An acidic protein surface is an awkward thing to grip. Its carboxylates are well hydrated, and a binder that covers them must replace that water with suitable partners while finding nonpolar surface to lean on. The target here, the ferredoxin subunit of a non-heme iron oxygenase from a Chloroflexota bacterium, poses this problem to a 122-residue nanobody.

Target sequence: MGFRAAEAAVAAADAAASGGGSGDDFEEVADSTVVPEGEVIGVDVAGQHVVVGRVDGQVYAIGGICTHQYAELEEGGLDGEIVMCPLHDSGFNIKTGAAVRLPASTPVPTYAVKEENGKIYVGRQPAAQS

Starting nanobody: QVQLVESGGGVVQAGGSLRLSCAASGSIPRISSMAWYRQAPGNVRRLVAAINRFGEEANYEDSVRGRFTISRDNAENTVSLQMNSLKPEDTAIYYCNVRFTGSRSNVYENSWGQGTQVTVSS

Co-folded model of the target and the binder:
Amino acid sequence: MGFRAAEAAVAAADAAASGGGSGDDFEEVADSTVVPEGEVIGVDVAGQHVVVGRVDGQVYAIGGICTHQYAELEEGGLDGEIVMCPLHDSGFNIKTGAAVRLPASTPVPTYAVKEENGKIYVGRQPAAQS
Amino acid sequence: QVQLVESGGGVVQAGGSLRLSCAASGSIPRISSMAWYRQAPGNVRRLVAAINRFGEEANYEDSVRGRFTISRDNAENTVSLQMNSLKPEDTAIYYCNVRFTGSRSNVYENSWGQGTQVTVSS
């Protein structure tokens, strides 16, 4: 794979990311009412398992698979800002994706999220890991 | 719409084995994962074992690792739990769980079986 092929791949990813709020960057995943304060749900975003939760009125989205033993995080719930793994009580900060309770030590990715007109939208590309 | 039929529960002596089985039928959407949960008296329902849509990757509660084996037959939409070296602490109602998405939804949904009693006597 040469430089030109790599540049084309980056350009394609940038184009997808820059599709902005109307479709290409974001996927509508749920009505706002399905994520009450202090709760999380699991959603499929472009084939990716994502957890969406509400803390202090704001929605956040992170990778939904625990990095310790790959449990699905929406089954563990929220303890404050911490999404809990249902198997071993690993915990991840829902705002940053950081692993903040052992045994998990590797973060999960974060996803862009917005809430408009009673709907929740999640970005198709992971934003960052901490 | 997804119907779950569980079988295999019963009474067994400590050290014995049981095999639970659960078949998903009806209008079957895209299944993401299949799992077994259990609920002992006075406790919340807790995950025992899960097997995800990647097919071969299984996760277990620590207390059952090495004794229980979850398996899945995607052609028949069946999940099984082989339970060996059973202990009185394994006594609980065991529930089959299927996680899926509907045809027009990105939100994962769950379907649950009615539960099957497992009683391990000492």
């Amino acid at each position: 794979m040469g430089f030109r092929a790599a540049e084309a791949a980056v350009a394609a990813a940038d184009a997808a990311a820059s599709g902005g709020g109307s479709g290409d960057d974001f996927e509508e995943v749920a009505d706002s009412t399905v994520v009450p304060e202090g709760e999380v749900i699991g959603v499929d975003v472009a084939g990716q398992h994502v957890v969406v939760g509400r803390v202090d009125g704001q929605v956040y989205a992170i990778g939904g698979i625990c990095t310790h033993q790959y449990a699905e995080l929406e089954e563990g719930g929220l303890d404050g800002e911490i999404v809990m793994c249902p198997l071993h009580d690993s915990g991840f900060n829902i705002k940053t994706g950081a692993a903040v309770r052992l045994p998990a030590s590797t973060p999960v990715p974060t996803y862009a999220v917005k809430e408009e007109n009673g709907k929740i939208y999640v970005g198709r590309q992971p934003a960052a890991q901490s | 719409q997804v119907q779950l039929v569980e079988s295999g529960g019963g009474v067994v002596q400590a050290g014995g084995s049981l095999r639970l089985s659960c078949a998903a039928s009806g209008s079957i959407p895209r299944i993401s994962s299949m799992a077994w949960y259990r609920q002992a008296p006075g406790n919340v329902r807790r995950l025992v074992a899960a097997i995800n849509r990647f097919g071969e990757e299984a996760n277990y509660e620590d207390s059952v690792r090495g004794r229980f084996t979850i398996s899945r037959d995607n052609a028949e939409n069946t999940v099984s739990l082989q339970m060996n070296s059973l202990k009185p602490e394994d006594t609980a109602i065991y529930y089959c769980n299927v996680r899926f998405t509907g045809s027009r939804s990105n939100v994962y949904e769950n379907s649950w079986g009615q539960g099957t009693q497992v009683t391990v006597s000492s």

Every structure and every verdict on binding below comes from computation, not measurement. Residues are numbered sequentially along each chain, not by an antibody scheme. Each trial modifies the baseline, the best design up to that point.

## Trial 1: N106G

With N106G in CDR3, predicted affinity decreases. The binder's Asn106 hydrogen bonds to the target's Glu27, rests against Val29 and pairs backbone to backbone with Asp44. With glycine, the complex can no longer be modelled confidently. Losing the side chain and loosening the backbone may both undermine this pairing along the target's strand.

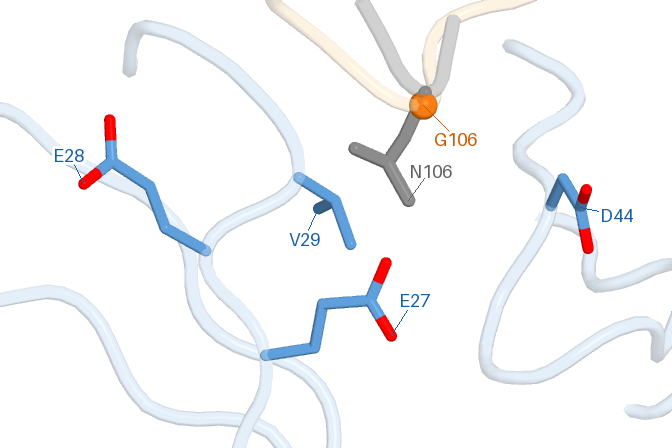
N106G near the target's Glu27, Glu28, Val29 and Asp44, with the old side chain in gray, the new residue in orange and the target in blue. Dashes in these pictures mark polar contacts in a single prediction; the text counts only contacts that most of the models share.

## Trial 2: Y108H

Y108H, also in CDR3, is predicted to be deleterious. The binder's Tyr108 makes a backbone hydrogen bond with the target's Gly42 and lies across Gly42, Val43, Asp44 and His49. The histidine variant has no reliable placement. Its smaller, more polar ring is probably a poor cover for this patch.

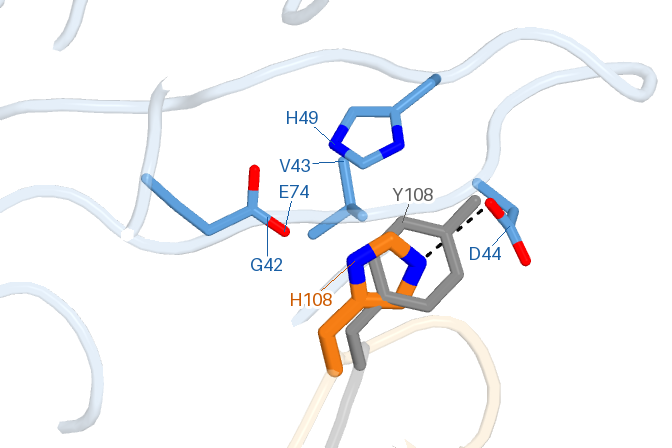
Y108H beside the target's Gly42, Val43, Asp44, His49 and Glu74.

## Trial 3: R30K

The CDR1 substitution R30K is predicted to be neutral, and the baseline stands. Lysine forms the same salt bridge to the target's Asp44 as arginine, so either positive group appears adequate.

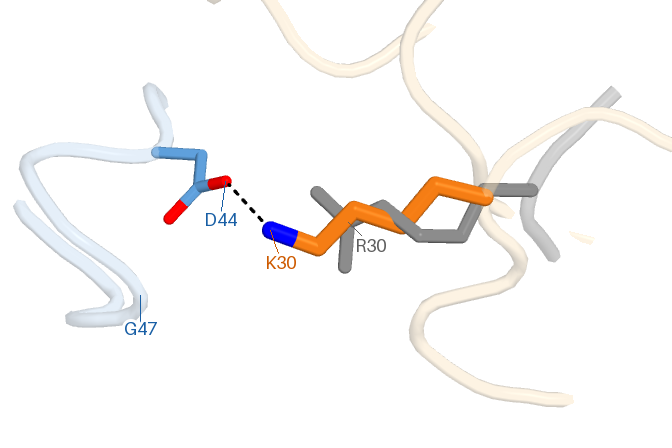
R30K with the target's Asp44 and Gly47.

## Trial 4: Y108D

Y108D gives a poorer predicted binder. The ring that covers the target's strand from Gly42 to Asp44 is gone, and the binding mode becomes uncertain. Aspartate offers little nonpolar surface and would bring negative charge near the target's Asp44 and Glu74, both plausible liabilities.

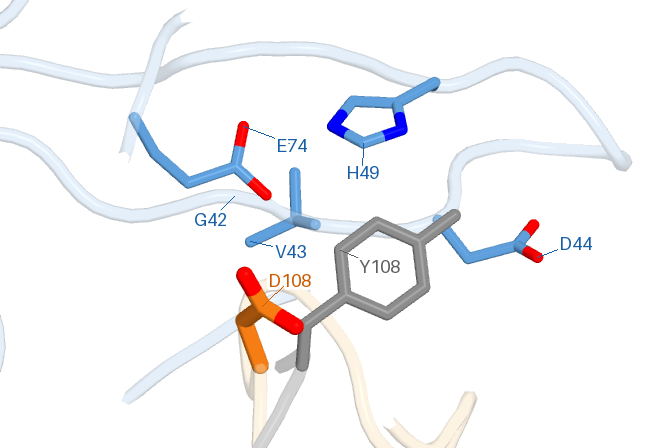
Y108D, overlaid on the earlier design's pose, with the target's Gly42, Val43, Asp44, His49 and Glu74.

## Trial 5: V107W

The CDR3 variant V107W is inferior by the score. The binder's Val107 nestles against the target's Ala30 and Ile41, whereas tryptophan yields no trustworthy complex. The spot is nonpolar, but an indole may simply be too large for it.

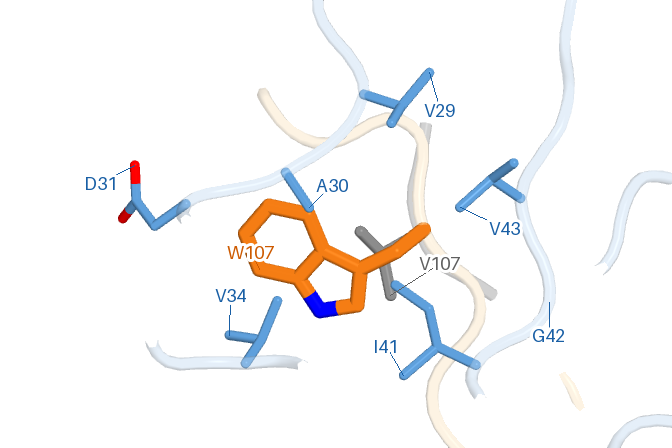
V107W among the target's Val29, Ala30, Asp31, Val34, Ile41, Gly42 and Val43.

## Trial 6: S33T, R53G and Y108N

Combining S33T in CDR1, R53G in CDR2 and Y108N in CDR3 decreases predicted affinity. In the baseline, Ser33 hydrogen bonds to the target's Glu72, Arg53 only grazes its Gly47, and Tyr108 covers its strand. The variant cannot be placed with confidence. Losing the ring is a reasonable suspect given the earlier trials, but the three effects cannot be separated.

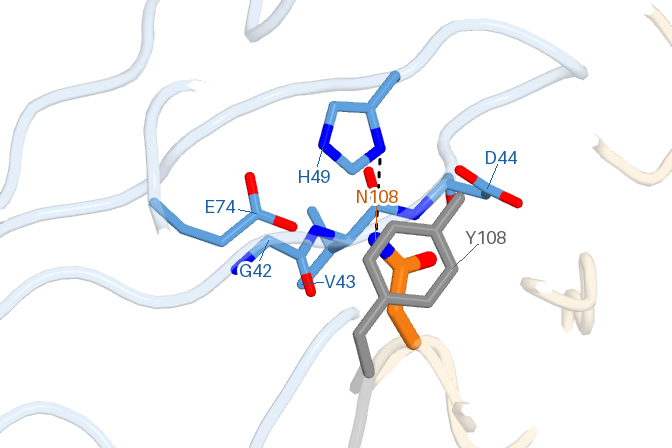
Y108N with the target's Gly42, Val43, Asp44, His49 and Glu74.

## Trial 7: S33R, R53N and N106V

Together, S33R, R53N and N106V leave predicted affinity about level, and none is kept. The binder's Arg33 forms a salt bridge with the target's Glu72, while Asn53 finds no lasting partner. Val106 gives up the hydrogen bond to the target's Glu27 but retains the Val29 contact and the backbone pairing with Asp44.

The pose also shifts, costing the binder its Arg30 salt bridge and the hydrogen bonds from Asn59 to the backbone of the target's Gln69 and Tyr70. Gains and losses may cancel.

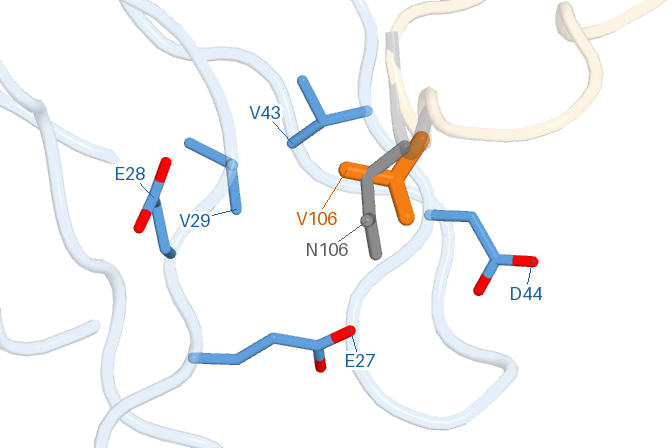
N106V near the target's Glu27, Glu28, Val29, Val43 and Asp44.

## Trial 8: S33A

S33A is essentially tied with the baseline by the score and is not adopted. Alanine cannot make serine's hydrogen bond to the target's Glu72 and only brushes that residue. The bond evidently contributes little, at least when its replacement is equally small.

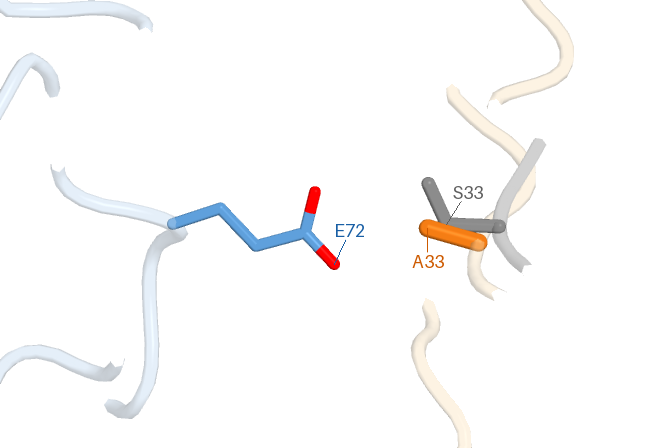
S33A beside the target's Glu72.

## Trial 9: N106H, V107I and Y108S

The triple substitution N106H, V107I and Y108S is predicted to be deleterious. It rewrites the CDR3 segment that runs along the target's Gly42 to Asp44 and reaches Val29 and Ile41, and no dependable pose emerges. The result fits a need for a ring at binder position 108, without isolating any one change.

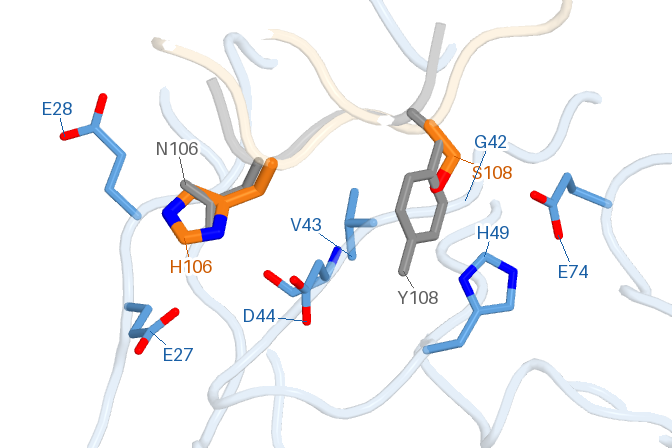
N106H and Y108S with the target's Glu27, Glu28, Gly42, Val43, Asp44, His49 and Glu74.

## Trial 10: E57G

With E57G in CDR2, predicted affinity increases, and this design becomes the baseline. Neither glutamate nor glycine holds a steady contact with the target, so the effect seems indirect. The binder's Asn52 gains a hydrogen bond to the backbone of the target's Tyr70 as Asn59 loses one, and Phe54 settles against the target's His49 and Ile65. Glycine may let the loop reseat, and shedding a negative charge may help near an acidic surface.

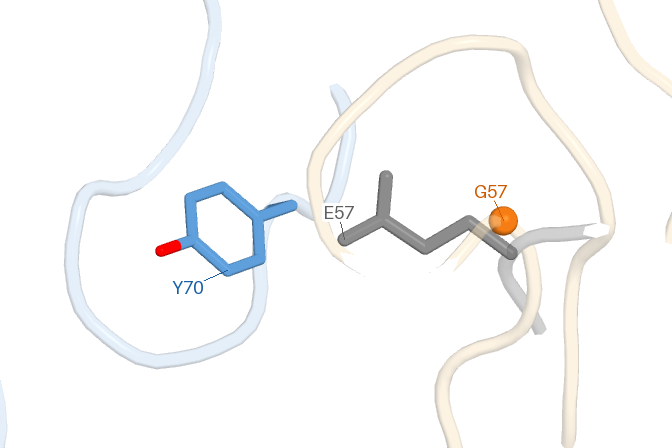
E57G and the target's Tyr70.

## Trial 11: S33K

S33K, made on this new baseline, is a poorer predicted binder. Lysine replaces the hydrogen bond to the target's Glu72 with a salt bridge, attractive in isolation. However, although the binder's Asn59 regains its hold on the target's Tyr70, Asn52 loses its bond there, Arg53 loses one to Gly47, and Phe54 leaves His49. The longer side chain seems to disturb CDR2 more than the charge pair repays.

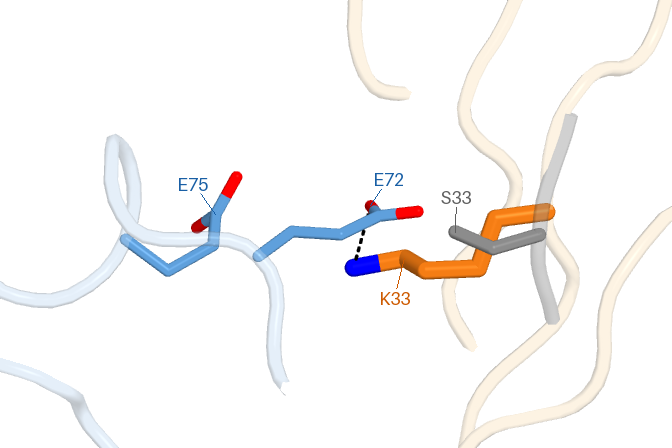
S33K with the target's Glu72 and Glu75.

## Trial 12: F54L

In CDR2, F54L is inferior by the score. The binder's Phe54 lies against the target's His49, Ile65 and Tyr70, but leucine keeps no stable contact. The pose moves, and the hydrogen bonds from the binder's Asn52 and Arg53 disappear. In this arrangement of the loop, a broad, flat ring apparently reaches surface that leucine cannot.

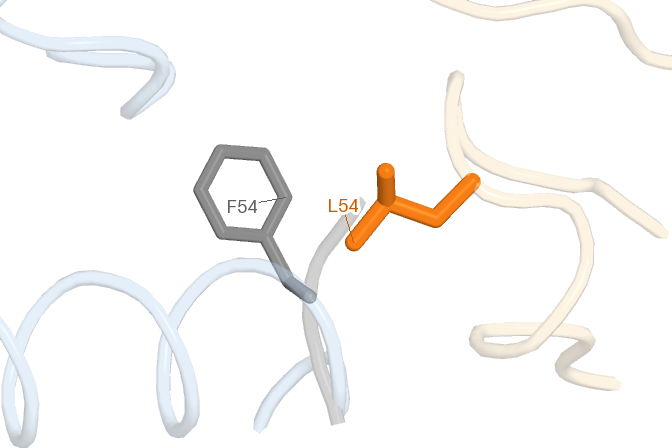
F54L, with the old binder superimposed on the new pose and no target residue close enough to draw.

## Trial 13: S33N

Predicted affinity decreases sharply with S33N. Serine's hydrogen bond to the target's Glu72 gives way to a complex too uncertain to interpret. Since alanine is tolerated, losing the hydroxyl is an unlikely explanation; the bulkier amide may fit badly.

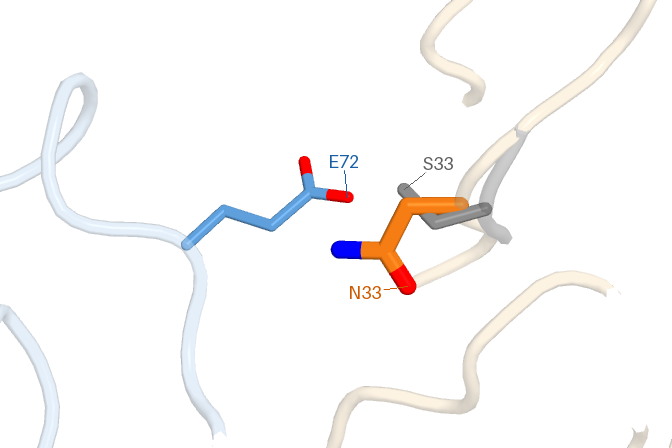
S33N next to the target's Glu72.

## Trial 14: N59G

N59G in CDR2 is predicted to be beneficial and joins E57G in the baseline. The binder's Asn59 leans on the target's Gln69 and Leu87, while glycine only skims these and Tyr70. Around it, the binder's Ala50 and Asn52 now press against the target's Tyr70, and the backbone of Tyr60 hydrogen bonds to Gln69.

Removing the side chain plausibly lets this face sit closer to the target loop. The gain comes despite losing the Asn52 and Arg53 hydrogen bonds and the Phe54 contact with the target's His49, so those are not indispensable.

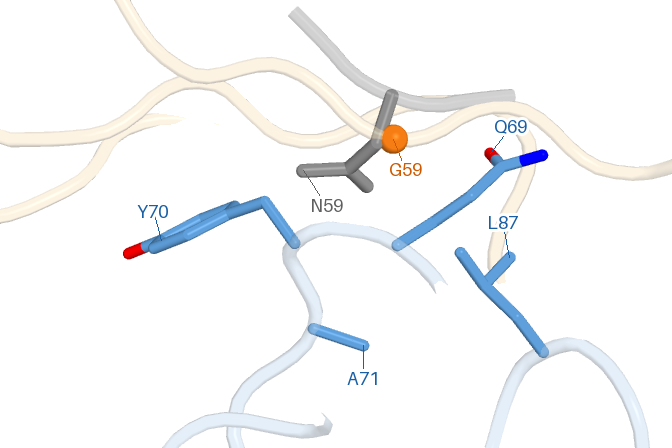
N59G with the target's Gln69, Tyr70, Ala71 and Leu87.

## Trial 15: T101S

T101S in CDR3 gives a much poorer predicted binder. Threonine and serine both make only glancing contact with the target's Asp44, and the binder's Ser32 even gains hydrogen bonds to His49 and Glu72. The contacts do not explain the drop. Threonine's branched side chain might help shape CDR3, but that is conjecture.

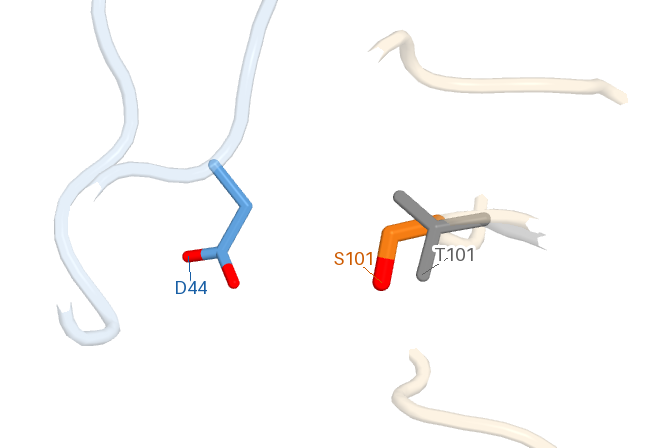
T101S near the target's Asp44.

## Trial 16: A58T, N106K and Y108F

A58T in CDR2, with N106K and Y108F in CDR3, is superior by the score, and all three are kept. Where Ala58 scarcely reaches the target's Tyr70, Thr58 forms a backbone-to-backbone hydrogen bond with it. Lys106 turns the hydrogen bond to the target's Glu27 into a salt bridge, preserving the Val29 contact and Asp44 pairing. Phe108 reproduces tyrosine's contacts, suggesting that the hydroxyl is dispensable.

Elsewhere, the binder's Asn110 gains a hydrogen bond to the target's Glu75, Arg99 shifts its packing from Glu72 to Glu74, and Val107 leaves Ala30. No single substitution can take the credit.

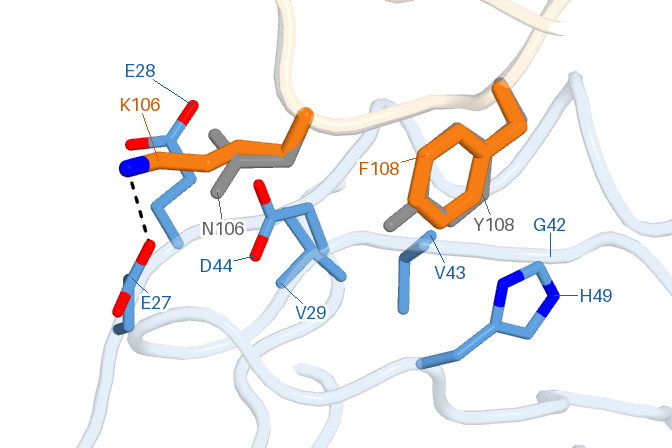
Y108F and N106K with the target's Glu27, Glu28, Val29, Gly42, Val43, Asp44 and His49.

## What this target wants

The best design carries E57G, A58T, N59G, N106K and Y108F. It is a far better predicted binder than the start, with a confidently modelled interface.

Final nanobody: QVQLVESGGGVVQAGGSLRLSCAASGSIPRISSMAWYRQAPGNVRRLVAAINRFGEGTGYEDSVRGRFTISRDNAENTVSLQMNSLKPEDTAIYYCNVRFTGSRSKVFENSWGQGTQVTVSS

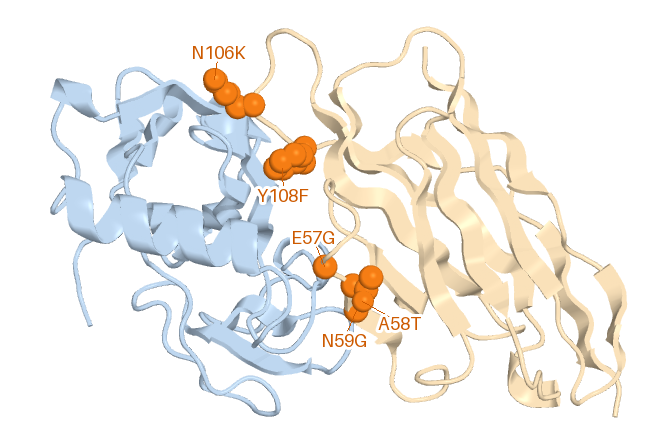
The final complex, with the target in pale blue, the binder in pale orange and side chains that differ from the start as orange spheres.

The predictions favor a CDR3 that pairs its backbone with the target's Gly42 and Asp44. On that segment, they prefer phenylalanine or tyrosine at 108, a compact nonpolar residue at 107 against the target's Ile41, and a side chain at 106 that covers Val29, with lysine also reaching Glu27. The binder's Arg99 meets the target's Glu72, Glu74 and Glu75, though it is never varied here.

The other anchor is the target's Tyr70 and neighboring loops. Glycines at binder positions 57 and 59 are favored, in a design where Ala50, Asn52 and Thr58 engage Tyr70, Tyr60 bonds to Gln69 and His88, Asp62 bonds to His88, and Leu47 rests on Pro86 and Leu87. Position 33 is safest small, as serine or alanine.

The predictions argue against small or polar replacements at 108, tryptophan at 107, glycine at 106, serine at 101, lysine or asparagine at 33 and, in the setting tested, leucine at 54. Even on this acidic surface, a new salt bridge is not expected to help if it unsettles the surrounding fit.